# Nanobody designs against a pirin family protein

The target is a pirin family protein from Hyphomicrobiales.

Target sequence: MTVETSGLRGSGIVAPDTHLVQAQGPFQLRRIRPGISLGRSDDAGFGGLGLIDHARLQPGLVVRMHEHRNDEIISYMRSGRMQHTDSAGRSEVISPDRLMVMNAGSGFSHEEAVIGSDPIEMLQIFVRPDVANMEPDVQFIGLDEAERLNQWRLLTGPVGSGAPSFVRQAIYLYDTHVSAGVSIELPLVPGFDRWL

Starting nanobody, numbered sequentially along the chain: QVQLVESGGGLVQSGDSLRLSCTASGRIADFDILGWYRQAPGKRRELVADIYSGDATNYADSVKGRFTISRDNTKDTVYLQMNSLKPEDTAVYYCNAFDVPGVEKYWGKGTQVTVSS

Structure prediction before any mutation:
């Protein structure tokens, strides 16, 4: 993962050795704590960005029903399929073609199960909400791979931003698939820092 | 903060059986992966067996067919039944619990198992 802060003076690359690594059985995790990665001692996060988990989960794992509070969580799948089941009775499959955004607020519980015989590779991006204890919500967005070919695809933005999903913080999420030999410019959102 | 306390270790002869217990200060149902590891002198700590939520199990090749991991959620205890013990099973055995959503591992202090020939 490459870190880029806004402005040319603030650009940098963060080496993986600042990450927290945990692995046990069918579960592997690399936790990026962006403030720690940038050498801060007073805040493990970076503005509204709390942390990023890069996780690999093997078939047969069920992450038991557990609660989040005051986390805005973007579940971004690289590969595999995962069954989300929550305390409100919703059941959805998430995959590289289907993004989940959880707005946990005052409390939201869910369990997650690896589906089929293929491992999961994913990012969970934890965004710190601007207001605590808001009404819980969860969003599922269908994704079209063609929309990110050699261009930036907007996935998530602040409430009212027009993005297909929202978090309750001043954070935008984009992705892209860049073909060999192609260059594209980073998205410009005035007044925002960028993390790549 | 969860504490794990192992018991049941000791000195036995080759071919004997032992049952290790690991009792948690909290609910073991709150962990997605429970396991037993061992460390012999001069070696790295290695997985012996683990049990997942939903009761799927996994064993190191060296213990398959001889060792059985199980749990009793009502007693908050994880067990390792060790049959047909061999001198190479001599090690300190550690209980482990992993809370996947919290990304937290907990280790016991270990219990010595010594198998004489």
């Amino acid at each position: 993962m490459t870190v880029e802060t806004s402005g040319l003076r603030g650009s940098g690359i963060v080496a993986p050795d600042t990450h927290l690594v945990q692995a046990q059985g069918p579960f592997q995790l690399r936790r990026i704590r962006p403030g720690i990665s940038l050498g801060r001692s007073d805040d493990a996060g970076f503005g509204g960005l709390g942390l990023i988990d890069h996780a690999r989960l093997q078939p047969g794992l069920v992450v038991r029903m557990h609660e989040h509070r005051n986390d805005e969580i973007i579940s971004y799948m690289r590969s595999g399929r995962m069954q989300h089941t929550d305390s409100a009775g919703r059941s959805e499959v998430i995959s590289p073609d289907r993004l989940m955004v959880m707005n946990a607020g005052s409390g939201f519980s869910h369990e997650e199960a690896v589906i089929g015989s293929d491992p999961i590779e994913m990012l969970q991006i934890f965004v710190r909400p601007d207001v605590a204890n808001m009404e819980p919500d969860v969003q599922f967005i269908g994704l079209d791979e063609a929309e990110r070919l050699n261009q930036w695809r907007l996935l998530t933005g602040p409430v009212g931003s027009g993005a297909p999903s929202f978090v309750r913080q001043a954070i935008y999420l984009y992705d892209t698939h860049v073909s060999a030999g192609v260059s594209i410019e980073l998205p410009l959102v005035p007044g925002f820092d960028r993390w790549l | 903060q969860v504490q794990l306390v192992e018991s049941g270790g000791g000195l036995v002869q080759s071919g004997d059986s032992l049952r290790l217990s690991c009792t948690a200060s909290g609910r073991i149902a709150d962990f997605d992966i429970l396991g037993w590891y061992r460390q012999a002198p001069g070696k790295r700590r290695e997985l012996v067996a683990d049990i997942y939520s939903g009761d799927a199990t996994n064993y190191a090749d060296s213990v398959k067919g001889r060792f059985t991991i199980s749990r009793d959620n009502t007693k908050d205890t994880v067990y390792l039944q060790m049959n047909s013990l061999k001198p190479e099973d001599t090690a300190v055995y550690y209980c482990n619990a992993f809370d996947v959503p919290g990304v937290e591992k907990y280790w016991g202090k270990g219990t010595q198992v010594t198998v004489s020939s």

All structures and outcomes here are computed predictions that have not been verified by measurement.

## 1. Threonine in place of Ser53, glycine in place of Asn96

The starting nanobody is the first template. Its Ser53, in CDR2, hydrogen-bonds to the backbone of target Val62, and its Asn96, in CDR3, to target Gln24.

This pair of replacements is a predicted loser for binding by a wide margin, and the template stays. The design has no reliable bound pose. Glycine cannot make the side-chain bond to Gln24 and may loosen CDR3, but neither replacement can be blamed separately.

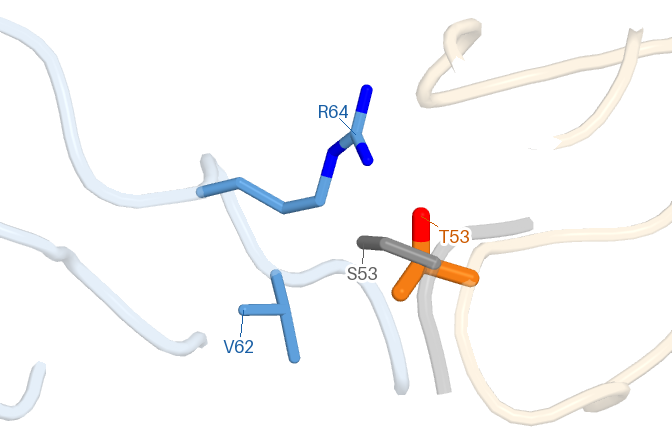
Threonine (orange) in place of Ser53 (gray), with target Val62 and Arg64 (blue). Here and below, any dashes link polar atoms that lie close in one sampled model; only those that persist from model to model count as bonds in the text.

## 2. Phenylalanine in place of Ala29

Binder Ala29, in CDR1, only grazes target Arg64.

The predicted effect on binding is favorable, and this design becomes the template. Phe29 itself makes no lasting contact with the target. Elsewhere, binder Ile33 and Ser53 gain packing against target Leu61 and Val62, respectively, and binder Tyr37 hydrogen-bonds to target Gln24, while binder Pro101 leaves Arg64. The ring may act indirectly, by changing how CDR1 sits.

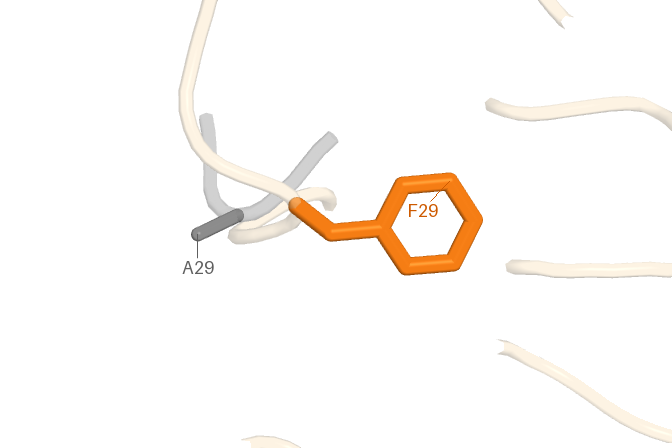
Phenylalanine in place of Ala29, with no target residue near enough to be drawn.

## 3. Leucine in place of Val103

Binder Val103, in CDR3, rests against target Gln22 and Leu29.

With leucine, predicted binding goes up, and the replacement joins the template. Leu103 keeps Leu29 and trades packing on Gln22 for target Phe27. Binder Ile33 and Tyr37 lose their contacts with target Gln24. The longer side chain probably covers the hydrophobic Phe27 and Leu29 patch well enough to outweigh those losses.

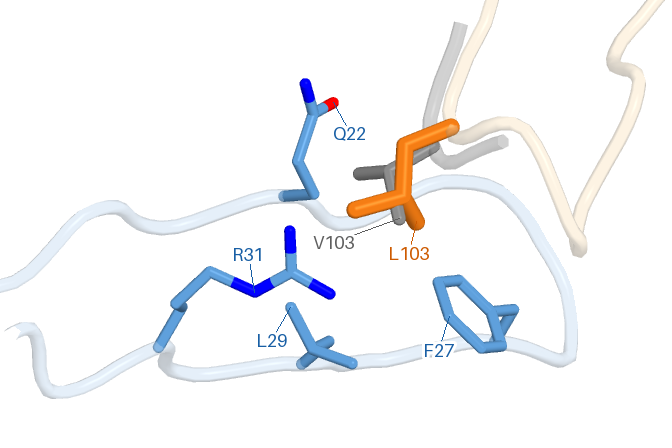
Leucine in place of Val103, with target Gln22, Phe27, Leu29 and Arg31.

## 4. Threonine in place of Asp32

In the template, Asp32 of CDR1 hydrogen-bonds to the backbone of target Arg64.

If threonine is introduced, the computed verdict for binding is impairment, so Asp32 stays. Thr32 lies against target Leu61 without making that bond, and binder Ile33 regains target Gln24. The added packing apparently cannot make up for a carboxylate that anchors the loop to the target's main chain.

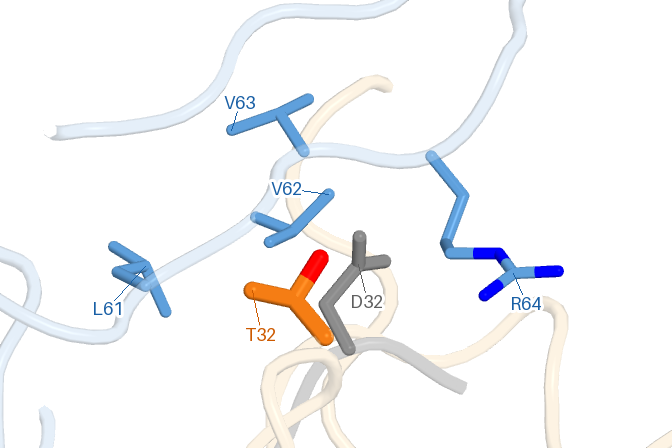
Threonine in place of Asp32, beside target Leu61 through Arg64.

## 5. Tyrosine in place of both Val100 and Lys105

Both binder residues lie in CDR3. Val100 touches target Phe27 and Val63, while Lys105 hydrogen-bonds to the backbone of target Ala23 and lies along target Gln24.

Once both tyrosines are introduced, the nanobody is predicted to bind far more weakly, and the template is unchanged. The design cannot be placed on the target with confidence. Two bulky rings may crowd CDR3 off the target's strands, though their separate effects are unknown.

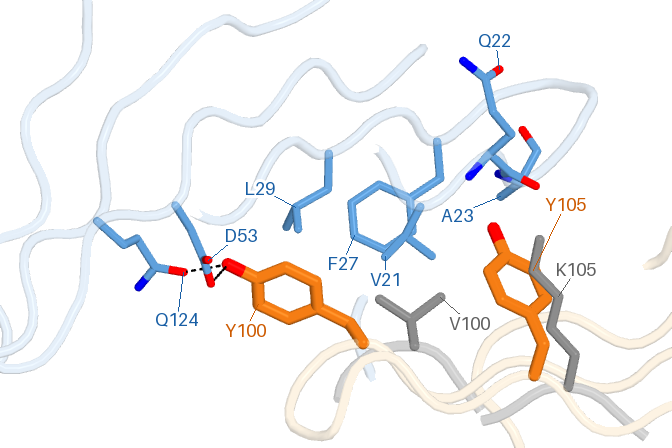
Tyrosines in place of Val100 and Lys105, with target residues including Gln22, Ala23, Phe27 and Leu29.

## 6. Histidine in place of Leu103

The template's Leu103 covers target Phe27 and Leu29.

Histidine counts as a loser for predicted binding, and leucine is retained. His103 keeps Leu29 and hydrogen-bonds to target Gln22 and Arg31, and binder Asp32 gains packing on target Arg64, but position 103 no longer touches Phe27. Valine also misses that ring, which suggests that hydrophobic contact with Phe27 is worth more here than extra polar bonds, which must compete with water.

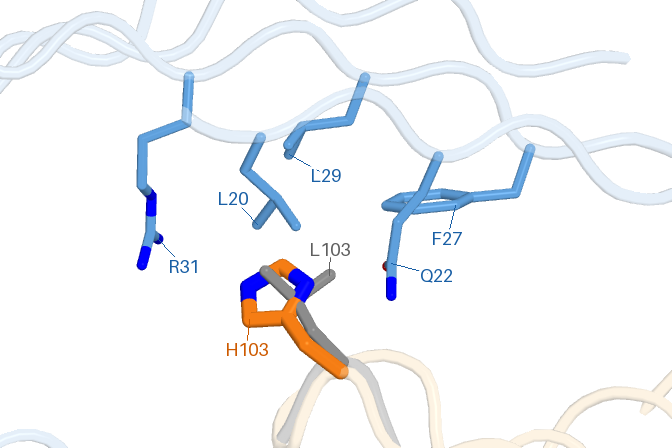
Histidine in place of Leu103, among target Leu20, Gln22, Phe27, Leu29 and Arg31.

## 7. Valine in place of Asp32

This replacement puts a branched, nonpolar side chain where binder Asp32 bonds to the backbone of target Arg64.

Its modelled effect on binding is unfavorable, and it is not kept. Val32, like threonine, settles on target Leu61 and lacks the hydrogen bond. Binder Phe29 and Ser53 pick up contacts with Arg64 and binder Ile33 with target Gln24, while binder Tyr52 leaves target Gly60. The missing bond at position 32 is again the likely cost.

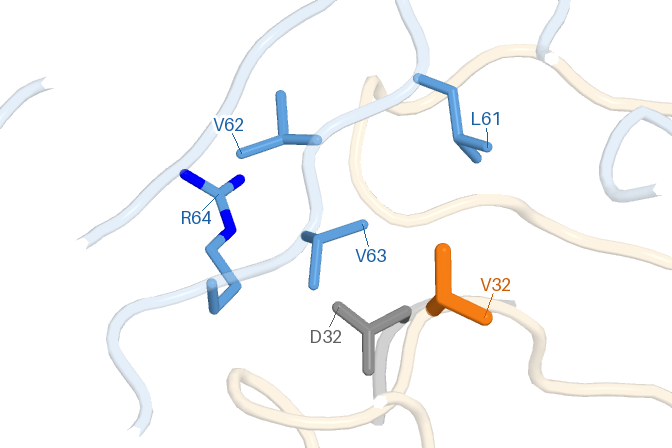
Valine in place of Asp32, with target Leu61, Val62, Val63 and Arg64.

## 8. Lysine in place of Ile33

Binder Ile33, in CDR1, sits against target Pro26 and Leu61.

With lysine, predicted binding goes down sharply, so the template keeps Ile33. No dependable pose emerges from which to read new contacts. A plausible reason is that a charged amine is costly to bury against these nonpolar neighbours.

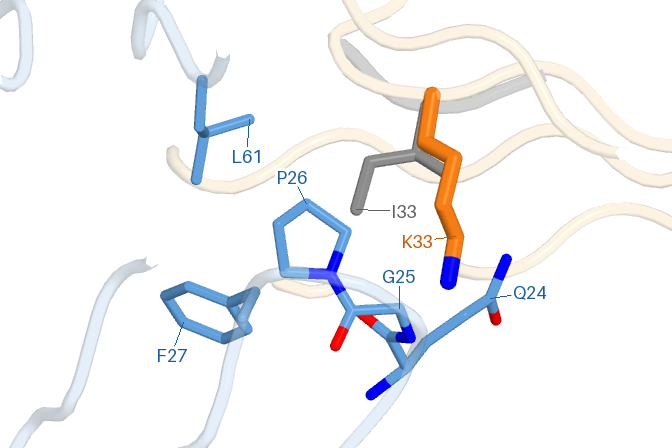
Lysine in place of Ile33, laid onto the template's pose, with target Gln24 through Phe27 and Leu61.

## 9. Leucine in place of Ser53

Binder Ser53 touches target Val62 and hydrogen-bonds to its backbone.

If leucine is introduced, the predicted verdict is essentially no change in binding, and the template stands. Leu53 gives up the hydrogen bond but packs against Val62 and target Arg64, which binder Asp32 and Pro101 now pack against too. The backbone bond between binder Gly54 and target Gly60 disappears. Added packing seems to roughly balance the lost bonds.

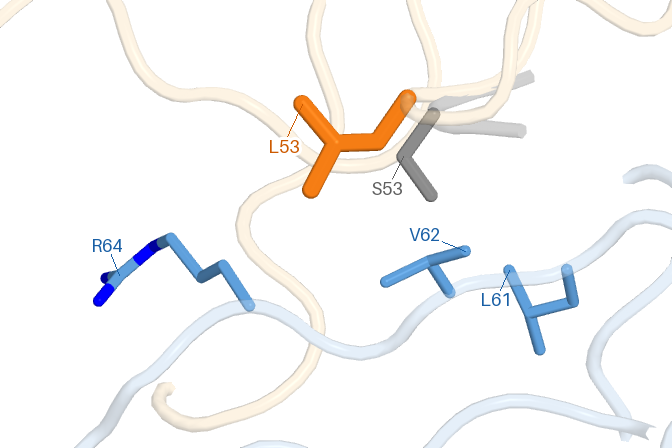
Leucine in place of Ser53, near target Leu61, Val62 and Arg64.

## 10. Tyrosine in place of Gly54

Binder Gly54, in CDR2, shares a main-chain hydrogen bond with target Gly60.

Once tyrosine is introduced, the nanobody is expected to bind about as tightly as before, and Gly54 is retained. Tyr54 loses that bond and only brushes target Val62 and Glu111. Binder Asp32, Ile33 and Tyr52 gain packing on target Arg64, Gln24 and Leu61, respectively, which may compensate. The ring appears to find room but little to grip.

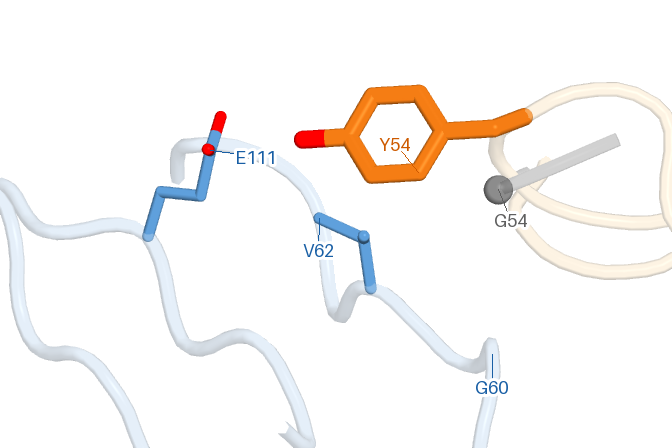
Tyrosine in place of Gly54, with target Gly60, Val62 and Glu111.

## 11. Glutamate in place of Asp32, methionine in place of Leu34

Both replacements fall in the binder's CDR1. Asp32 bonds to the backbone of target Arg64, whereas Leu34 has no consistent target contact.

The pair is a predicted winner for binding, and both enter the template. Glu32 keeps the backbone bond, forms a salt bridge with Arg64, and packs against it and target Val63. Met34 makes no consistent contact either. Binder Ile33, Phe98 and Pro101 gain packing on target Gln24, Gln22 and Arg64, respectively, while binder Tyr52 leaves target Gly60. Glutamate's extra methylene plausibly helps it reach both the backbone and the charge of Arg64, but an indirect contribution from Met34 cannot be excluded.

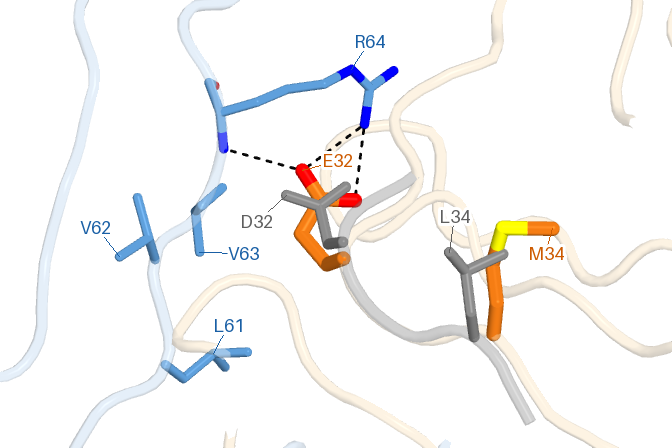
Glutamate in place of Asp32 and methionine in place of Leu34, with target Leu61 through Arg64.

## 12. Glutamine in place of Glu32, leucine in place of Tyr52

Binder Glu32 touches target Val63 and holds target Arg64 by packing, a backbone bond and a salt bridge. Binder Tyr52, in CDR2, lies over target Gly25 and Pro26.

The computed effect on binding is strongly unfavorable, and neither replacement is kept. Gln32 preserves the packing but loses both polar links, and binder Asp30 also loses its salt bridge to Arg64. Leu52 contacts target Pro26, Gly60 and Leu61, while binder Phe29 gains Arg64 and binder Ile33 gains Leu61. Glutamine is close to glutamate in size, so the missing charge is a suspect, although this design alone cannot separate the two replacements.

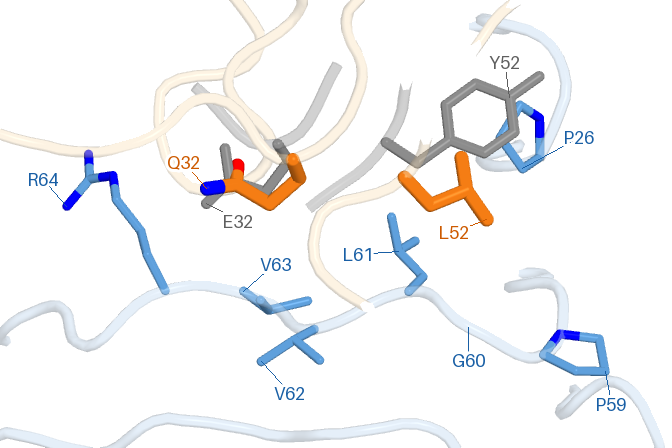
Glutamine in place of Glu32 and leucine in place of Tyr52, with target Pro26 and Pro59 through Arg64.

## 13. Serine in place of Glu32, leucine in place of Tyr52

Here a short hydroxyl side chain replaces the binder glutamate that engages target Val63 and Arg64. Leucine again replaces the ring over target Gly25 and Pro26.

Predicted binding goes down steeply, and the template stays. Ser32 bonds to the backbone of target Val62 instead of Arg64, and Leu52 makes the same contacts as in design 12. Binder Ile33 again gains target Leu61, and binder Asp30 again loses its salt bridge. A neutral hydrogen-bonding group seems a poor substitute for the acid, at least alongside Leu52.

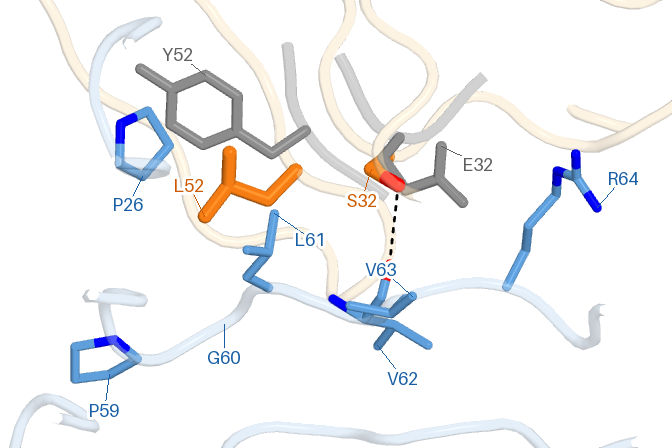
Serine in place of Glu32 and leucine in place of Tyr52, with target Pro26 and Pro59 through Arg64.

## 14. Leucine in place of Tyr52

This design changes only binder Tyr52, which covers the target loop at Gly25 and Pro26.

With leucine alone, the modelled verdict for binding is impairment, so Tyr52 remains. Leu52 keeps Pro26 but exchanges Gly25 for target Gly60. A flat ring probably fits the glycine and proline surface better than a branched chain does. The loss is smaller than in designs 12 and 13, which implies that removing Glu32 carries its own cost there.

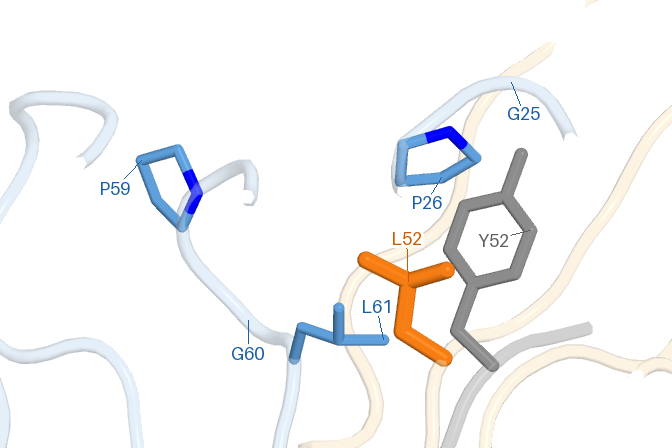
Leucine in place of Tyr52, with target Gly25, Pro26, Pro59, Gly60 and Leu61.

## 15. Serine in place of Lys105

Binder Lys105 runs along target Gln24 and hydrogen-bonds to the backbone of target Ala23.

Once serine is introduced, the nanobody becomes a weaker binder in the prediction, and lysine is kept. Ser105 scarcely reaches Gln24 and has no bond to Ala23. Binder Leu103 loses its backbone bond to target Gln22, and binder Asp30 its salt bridge to target Arg64, although binder Phe29 gains Arg64 and binder Glu32 gains target Leu61. Serine is probably too short to fasten this end of CDR3 to the target strand.

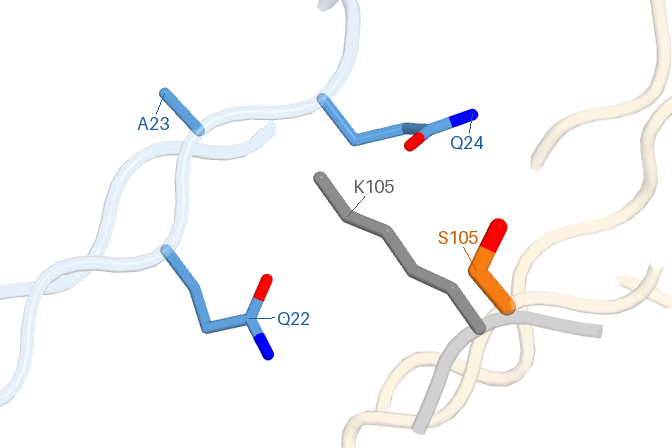
Serine in place of Lys105, beside target Gln22, Ala23 and Gln24.

## The final design and what the target favors

Design 11 is the best overall, carrying Phe29, Glu32, Met34 and Leu103. It is predicted to bind far better than the starting nanobody, with moderate confidence in its modelled interface.

Final sequence: QVQLVESGGGLVQSGDSLRLSCTASGRIFDFEIMGWYRQAPGKRRELVADIYSGDATNYADSVKGRFTISRDNTKDTVYLQMNSLKPEDTAVYYCNAFDVPGLEKYWGKGTQVTVSS

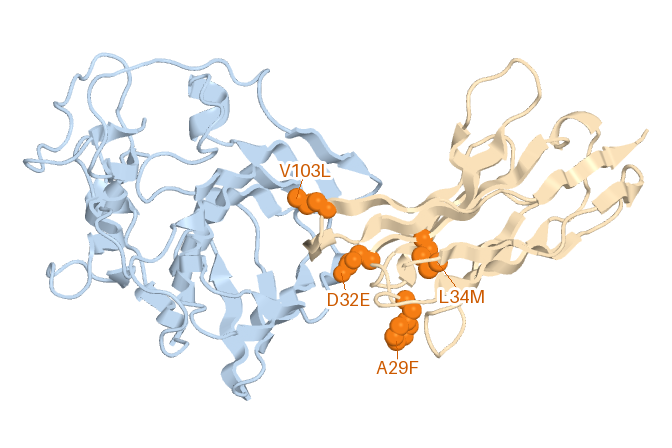
The final complex, with the target pale blue, the binder pale orange and side chains that differ from the start as orange spheres.

The predictions favor acidic side chains around target Arg64, supplied by binder Asp30, Glu32 and Asp99. At position 32, glutamate (tested together with Met34) does best, and every design with a neutral residue there does worse than its template.

They also favor nonpolar cover for target Pro26, Phe27, Leu29 and Val63. On the binder, this means isoleucine at 33, a tyrosine ring at 52 and a leucine at 103 that reaches Phe27, alongside Phe98, Val100 and Pro101. Along target Ala23 and Gln24, the long Lys105 is preferred to serine, and binder Asn96 adds a hydrogen bond, though it is never tested alone.

Binder positions 53 and 54 accept leucine and tyrosine, respectively, without predicted gain. The predictions argue against lysine at 33, leucine at 52 and trading hydrophobic packing at 103 for polar bonds. They also disfavor paired tyrosines at 100 and 105, and threonine at 53 combined with glycine at 96.